Target, a Streptomyces acyl carrier protein: MDSMRIDTDRATRRALIRDVAVAIFSAEPAAVEAATDFEKDLDVDSLLAVEFVVELESVLGVPLHVDQIPALMAGLDGAYDTVAETAGW

Starting binder, a nanobody: QVQLQESGGGLVQAGGSLRLSCAASGIIIRINIMAWYRQTPGKQRERIAIISPSAAALYVDSVKGRFTISRDDAKNTMYLQMNSLIPEDTAVYYCNLQVLRSGHLIYFWGRGTQVTVSS

Structure prediction before any mutation:
């Protein structure tokens, strides 16, 4: 039960992070999925990176900090892992 | 102008079901995050469900397993299926549309629809 719920929540939360990245970075979903460095791969500047953190905090309900930006920019899995560590998922 | 119109509220006995709809006009919702909020008198509005453009959804614990948020982008409409209703679900339910423009998050709200669950 708990393992199945955790797997479902992971996929849902990852999809939410992707959709926020698509919206904030004005990027295609496939490009967001493929990126391993949002700043390099999607031309994300520091303003967009801050906006991403703010929107992620709002959508996911997890307090995030700007000093986490490098980890949050390391692709969707990097962003997920960073949020999950902060939130205790 | 952006307008959100909720419908489907009403009076229902505990254990019953309702389906709320939120029809949007003046904007195409396909790329937008949407949410349902509810509010009881004297309390702050509470976000109870959120849905992304890809239909990924999260719920607060009090409704998880009983409520389902969904969207039909072709009809420009979001839904909330509410099952196994309890008196504590009595509230005004609000549709919310989140639009990100030039780095600013803009919220649009519906007028709300009353849901009353009698024991």
């Amino acid at each position: 039960m708990d393992s199945m719920r955790i797997d479902t929540d992971r996929a849902t939360r990852r999809a939410l992070i992707r959709d926020v990245a698509v919206a904030i970075f004005s990027a295609e979903p496939a490009a967001v999925e493929a990126a391993t460095d949002f700043e390099k791969d999607l031309d994300v500047d520091s303003l967009l990176a801050v906006e991403f953190v703010v929107e992620l905090e709002s959508v996911l309900g997890v307090p995030l900090h700007v000093d986490q930006i490098p980890a949050l920019m390391a692709g969707l899995d990097g962003a997920y892992d960073t949020v999950a560590e902060t939130a205790g998922w | 102008q952006v307008q959100l119109q909720e419908s489907g509220g009403g009076l229902v006995q505990a254990g019953g079901s309702l389906r709320l709809s939120c029809a949007a006009s003046g904007i195409i919702i396909r790329i937008n995050i949407m949410a349902w909020y509810r509010q009881t008198p004297g309390k702050q509005r509470e976000r109870i469900a959120i849905i992304s453009p890809s239909a990924a959804a999260l719920y607060v614990d009090s409704v998880k397993g009983r409520f389902t948020i969904s969207r039909d982008d072709a009809k420009n409409t979001m839904y909330l299926q509410m099952n196994s209703l309890i008196p504590e679900d009595t509230a005004v339910y609000y549709c919310n549309l989140q639009v990100l423009r030039s780095g600013h998050l803009i919220y649009f709200w519906g007028r709300g629809t009353q849901v009353t669950v009698s024991s």

The site was a largely helical surface where the target's hydrophobic L16, I24 and V59 lay among charged residues such as R18, D19, E51 and E55. The nanobody's CDR2 met the stretch from T12 to D19, its CDR3 touched I24 and E55, and its framework residue R47 hydrogen-bonded to the target backbone at S58 and V59. Numbering runs sequentially along each chain, without an antibody scheme.

All structures and outcomes here were computed, and no affinity was measured. Each candidate was made from, and compared with, the best design so far, called the reference.

## Candidate 1

With the swaps S54→A and L58→I in CDR2 and G103→T in CDR3, the modelled interface deteriorated. S54 had hydrogen-bonded to the target's R18 and D19, L58 had packed against T12, R13 and L16, and G103 had only grazed E51. Alanine lacks serine's hydroxyl, a plausible cost, but no reliable pose emerged and the three effects could not be separated.

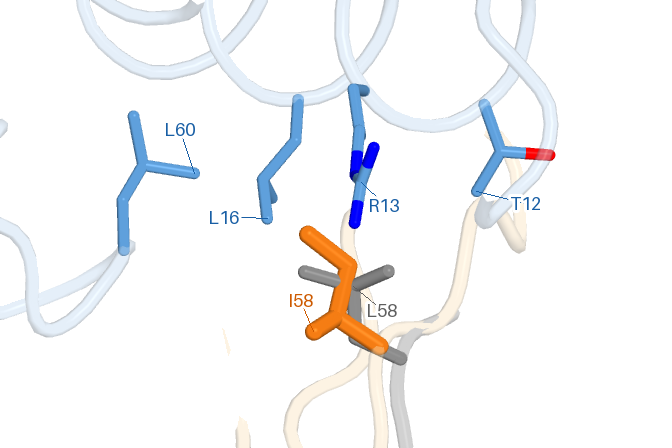
L58→I near the target's T12, R13, L16 and L60, with the old side chain gray, the new one orange and target residues blue. Here and below, any dashes link polar atoms that lie close in one sampled model; a bond that most other predictions lack is treated as absent in the text.

## Candidate 2

The single CDR2 swap S52→V ranked lower. Serine had rested against the target's D19 and hydrogen-bonded to it, whereas the valine design could not be placed with confidence. Valine is bulkier and offers a carboxylate no side-chain donor, which suggested that this position needed a small polar residue.

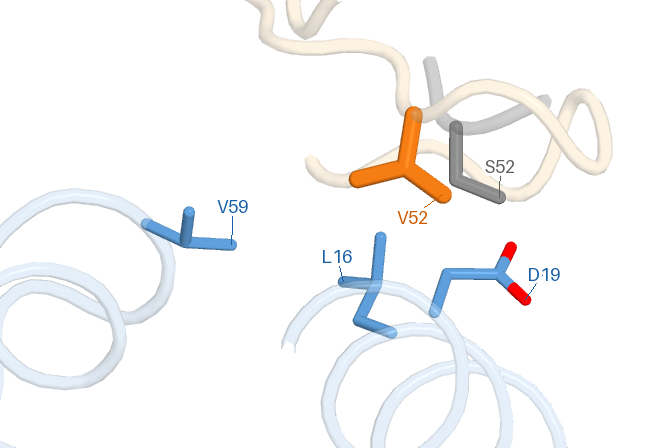
S52→V with the target's L16, D19 and V59.

## Candidate 3

Combining A56→L in CDR2 with L105→W in CDR3 was expected to reduce affinity. A56 had lain against the target's T12 and L16, and L105 against E55. Both swaps added bulk and may have crowded the interface, although without a dependable pose this remained conjecture.

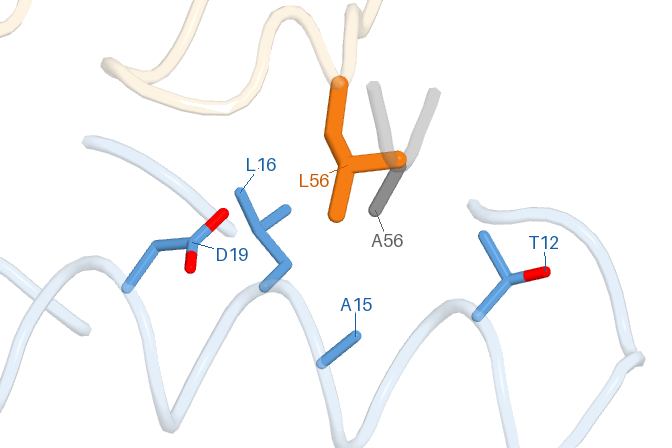
A56→L with the target's T12, A15, L16 and D19.

## Candidate 4

L58→F and G103→R together ranked below the reference. A rigid ring replaced the leucine that had fitted against the target's T12, R13 and L16, and a long cation replaced the glycine near E51. Arginine might seem a natural partner for that glutamate, but the model settled on no trustworthy arrangement, and either swap could have been responsible.

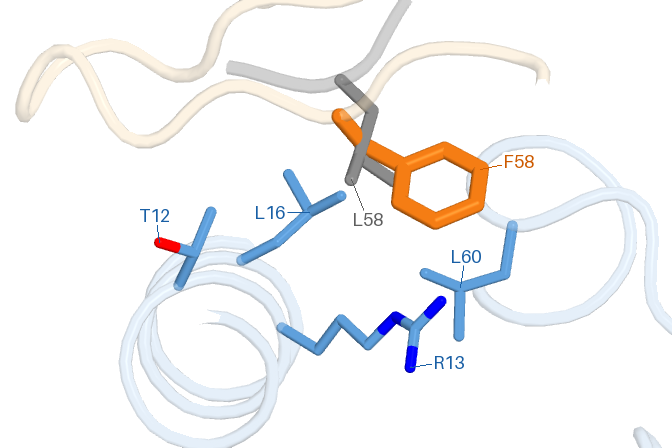
L58→F with the target's T12, R13, L16 and L60.

## Candidate 5

The modelled interface deteriorated with S54→G, L58→I and L105→V. Glycine removed the hydroxyl beside the target's R18 and D19, isoleucine moved a branch point next to the backbone near L16, and valine shortened the side chain that had reached E55. The pose was again uncertain. As in candidate 1, positions 54 and 58 changed together, so neither could be singled out.

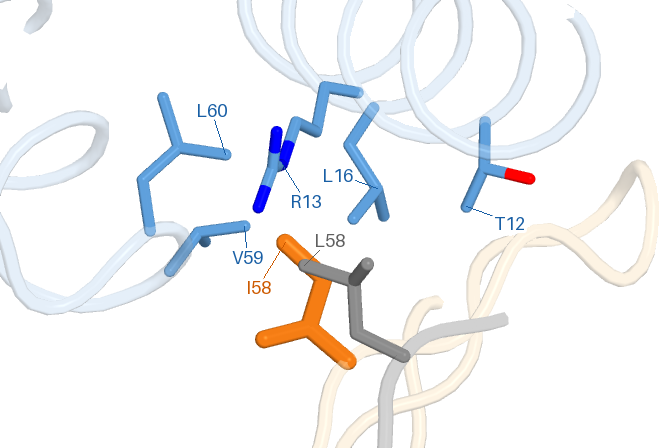
L58→I with the target's T12, R13, L16, V59 and L60.

## Candidate 6

With I33→F in CDR1, A57→L in CDR2 and G103→N in CDR3, the modelled interface improved. I33 had packed only against the target's V59, while phenylalanine also reached D19 and V20. Position 57 still just brushed T12, and N103 lightly touched L48 as well as E51. The binder's L58 meanwhile left T12 and R13 and gained L60.

The ring's wider coverage was the likeliest explanation, though it was not tested alone. All three swaps entered the reference.

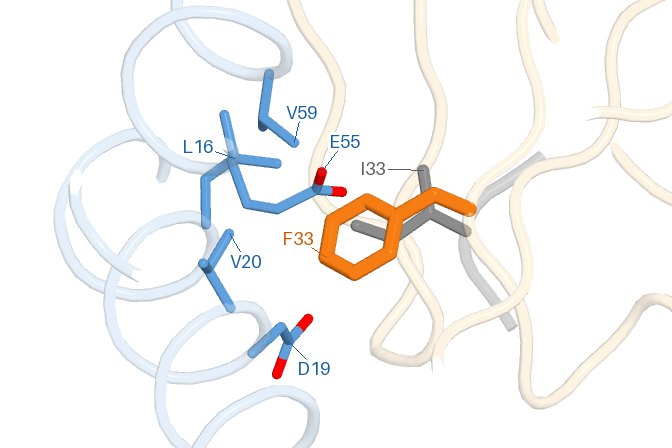
I33→F with the target's L16, D19, V20, E55 and V59.

## Candidate 7

The pair I50→F in CDR2 and S102→P in CDR3 was expected to enhance affinity. F50 kept isoleucine's contact with the target's V59 and added L16, spanning two hydrophobic side chains. P102 packed against S26, where serine had found no stable partner, and may also have stiffened the loop.

Other binder residues adjusted. F33 exchanged V59 for A23, and the N103 backbone hydrogen-bonded to E51, while R47 lost its packing against V59 and L58 its contact with L60. Both swaps were carried forward, their separate contributions unknown.

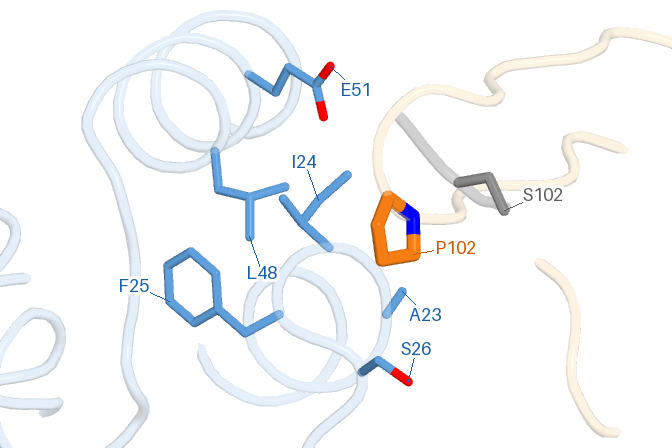
S102→P, with the old binder superimposed on the new pose, near the target's A23, I24, F25, S26, L48 and E51.

## Candidate 8

F33→Q alone ranked far lower. The ring had covered the target's D19, V20 and A23, and with glutamine no convincing pose remained. A flexible amide was probably a poor cover for the nonpolar V20 and A23. Since isoleucine had also supported a pose, the position appeared to need hydrophobic bulk.

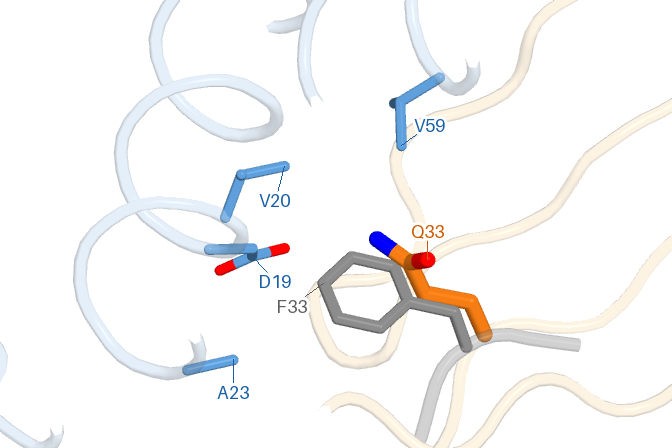
F33→Q with the target's D19, V20, A23 and V59.

## Candidate 9

S52→T with N103→L was expected to reduce affinity. Threonine preserved the hydrogen bond to the target's D19 and added packing against L16. Leucine kept the backbone hydrogen bond to E51 and reached the target's L47 and L48, while the binder's R47 regained contact with V59. These gains did not explain the lower ranking, a reminder that extra contacts need not mean a better fit.

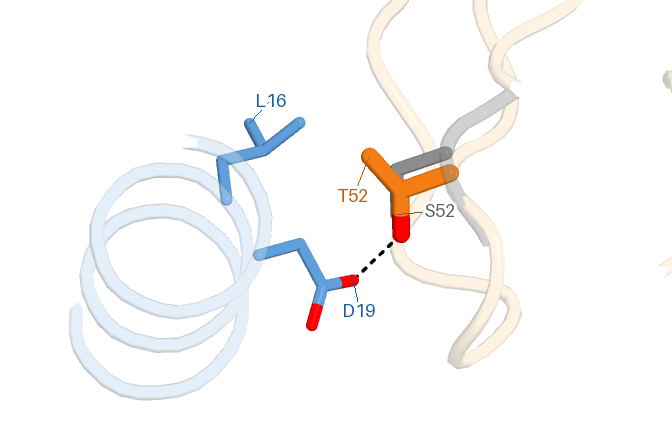
S52→T with the target's L16 and D19.

## Candidate 10

The lone CDR3 swap L105→R improved the modelled interface. Leucine had simply leaned against the target's E55. Arginine packed against both E51 and E55 and formed salt bridges with them. Its long aliphatic stem could preserve the packing while its positive tip complemented the acidic helix face, which probably accounted for the gain. This design became the reference.

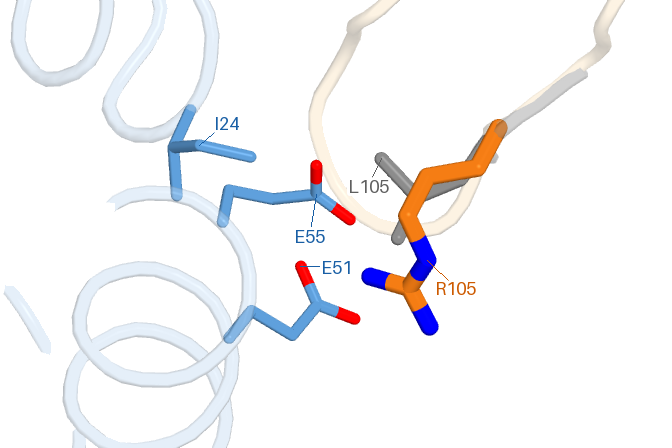
L105→R with the target's I24, E51 and E55.

## Candidate 11

With S54→D in CDR2 and Y107→W in CDR3, the modelled interface deteriorated sharply. Aspartate gained a salt bridge to the target's R18 and kept the backbone hydrogen bond to D19, but it lost serine's side-chain bond to D19 and brought a negative charge close to that carboxylate. Tryptophan gave up tyrosine's faint contacts with the target's E55 and S58. Repulsion at D19 plausibly outweighed the new salt bridge, although W107 may have shared the blame.

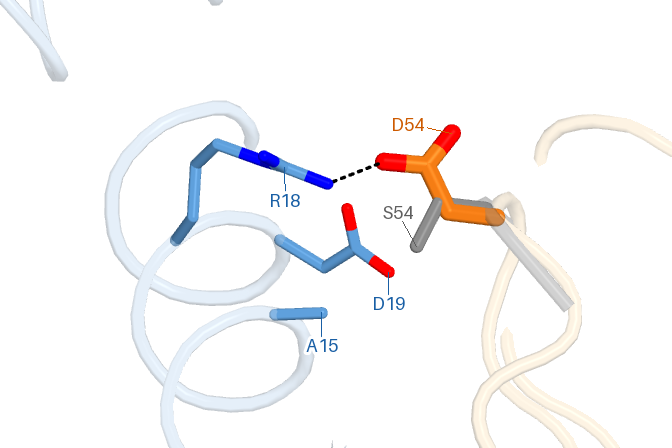
S54→D with the target's A15, R18 and D19.

## Candidate 12

Three CDR3 swaps, P102→L, N103→V and R105→H, ranked far below the reference. Proline had packed against the target's I24 and S26, whereas leucine met L48. V103 touched the target's L47 and lacked the backbone hydrogen bond to E51. Histidine, shorter than arginine and mostly neutral, still contacted E55 but formed neither salt bridge. The loop had apparently traded well-matched contacts for less useful nonpolar ones.

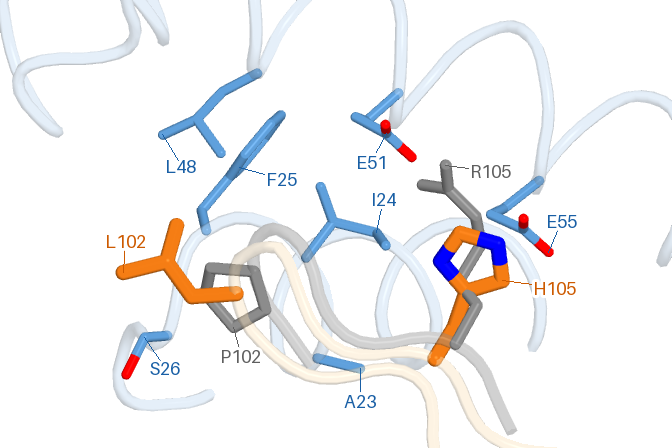
P102→L and R105→H with the target's A23, I24, F25, S26, L48, E51 and E55.

## Candidate 13

Q98→N, P102→I and R105→N, all in CDR3, were expected to reduce affinity greatly. Q98 had hydrogen-bonded to the target's E55, and the shorter asparagine made no lasting contact. I102 met L48 instead of I24 and S26, and N105 replaced the salt bridges with a hydrogen bond to E55. New packing between the binder's L100 and the target's V20 did not compensate. As in candidate 12, proline and the positive charge were lost together, so their shares remained unresolved.

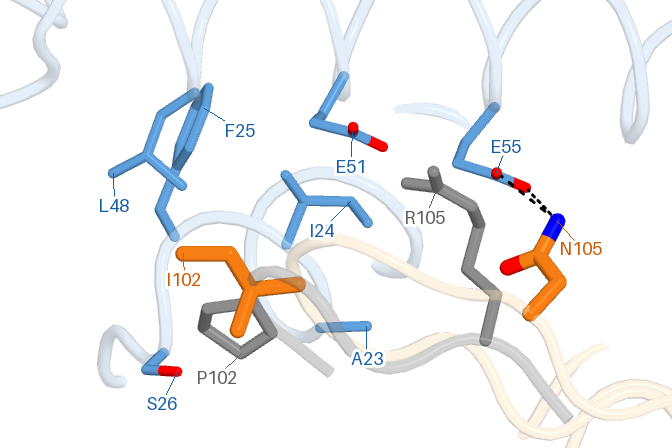
P102→I and R105→N with the target's A23, I24, F25, S26, L48, E51 and E55.

## Candidate 14

L57→A in CDR2 with H104→F in CDR3 ranked higher. The first swap restored the starting alanine, which skimmed the target's T12 just as leucine had. Neither histidine nor phenylalanine at 104 held a persistent contact with the target. Direct contacts therefore offered no explanation, though an effect on loop shape was possible. Both swaps were retained in the reference.

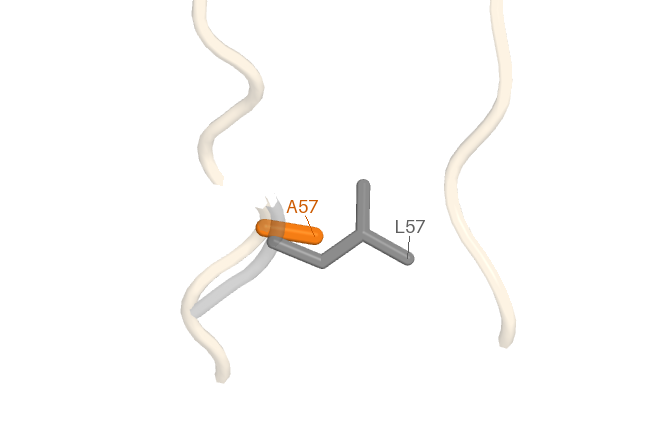
L57→A, with no target residue near enough to be drawn.

## Candidate 15

The CDR2 swaps F50→S and S54→G caused the modelled interface to deteriorate severely. Serine removed the ring that had spanned the target's L16 and V59, and glycine removed the hydroxyl that had served R18 and D19. No credible pose was found. Losing hydrophobic cover and a polar anchor at once probably left the loop too little to hold it in place.

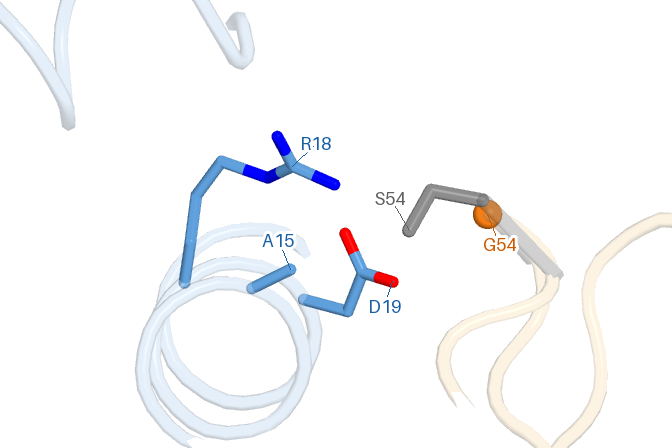
S54→G with the target's A15, R18 and D19.

## Candidate 16

With A56→V in CDR2 and R101→K and R105→K in CDR3, the design ranked lower. Alanine had packed against the target's L16, while valine contacted T12 instead. K101, like arginine, only skirted A23, I24 and E51, and K105 kept the salt bridge to E55 seen in the current reference. The lost L16 contact was the most visible difference, but subtler costs of the lysines could not be excluded.

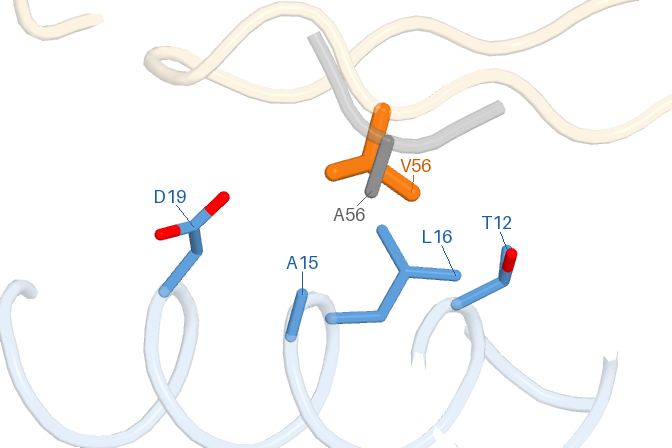
A56→V with the target's T12, A15, L16 and D19.

## The resulting design

Candidate 14 was the best overall, ranking far above the start with a confidently predicted interface. It carried I33→F, I50→F, S102→P, G103→N, H104→F and L105→R, with position 57 back at alanine.

Final sequence: QVQLQESGGGLVQAGGSLRLSCAASGIIIRINFMAWYRQTPGKQRERIAFISPSAAALYVDSVKGRFTISRDDAKNTMYLQMNSLIPEDTAVYYCNLQVLRPNFRIYFWGRGTQVTVSS

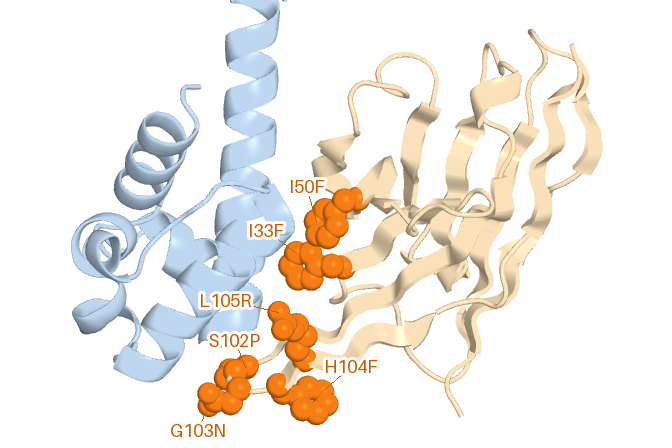
The final complex, with the target pale blue, the binder pale orange and side chains that differ from the start shown as orange spheres.

The predictions favored hydrophobic cover between two polar anchors. The binder's F33 lay over the target's D19, V20 and A23, and F50 over L16 and V59. A small A56 and the leucine at 58 also met L16, the latter reaching V59 and L60 too, while the binder's R47 bonded to the V59 backbone.

At the first anchor, the target's D19 and R18 were best served by small, neutral hydroxyl side chains, S52 and S54. At the second, the acidic E51 and E55 favored a long cation at 105, supported by Q98 and the N103 backbone, with L100 and P102 packing against the target's I24 nearby.

The clearest things to avoid, each tested alone, were glutamine at 33 and valine at 52. Evidence from combined swaps also argued against an acid beside the target's D19, losing the hydroxyl at 54 or the bulk at 50, enlarging A56, replacing the binder's L58, and giving up P102 or the positive charge at 105.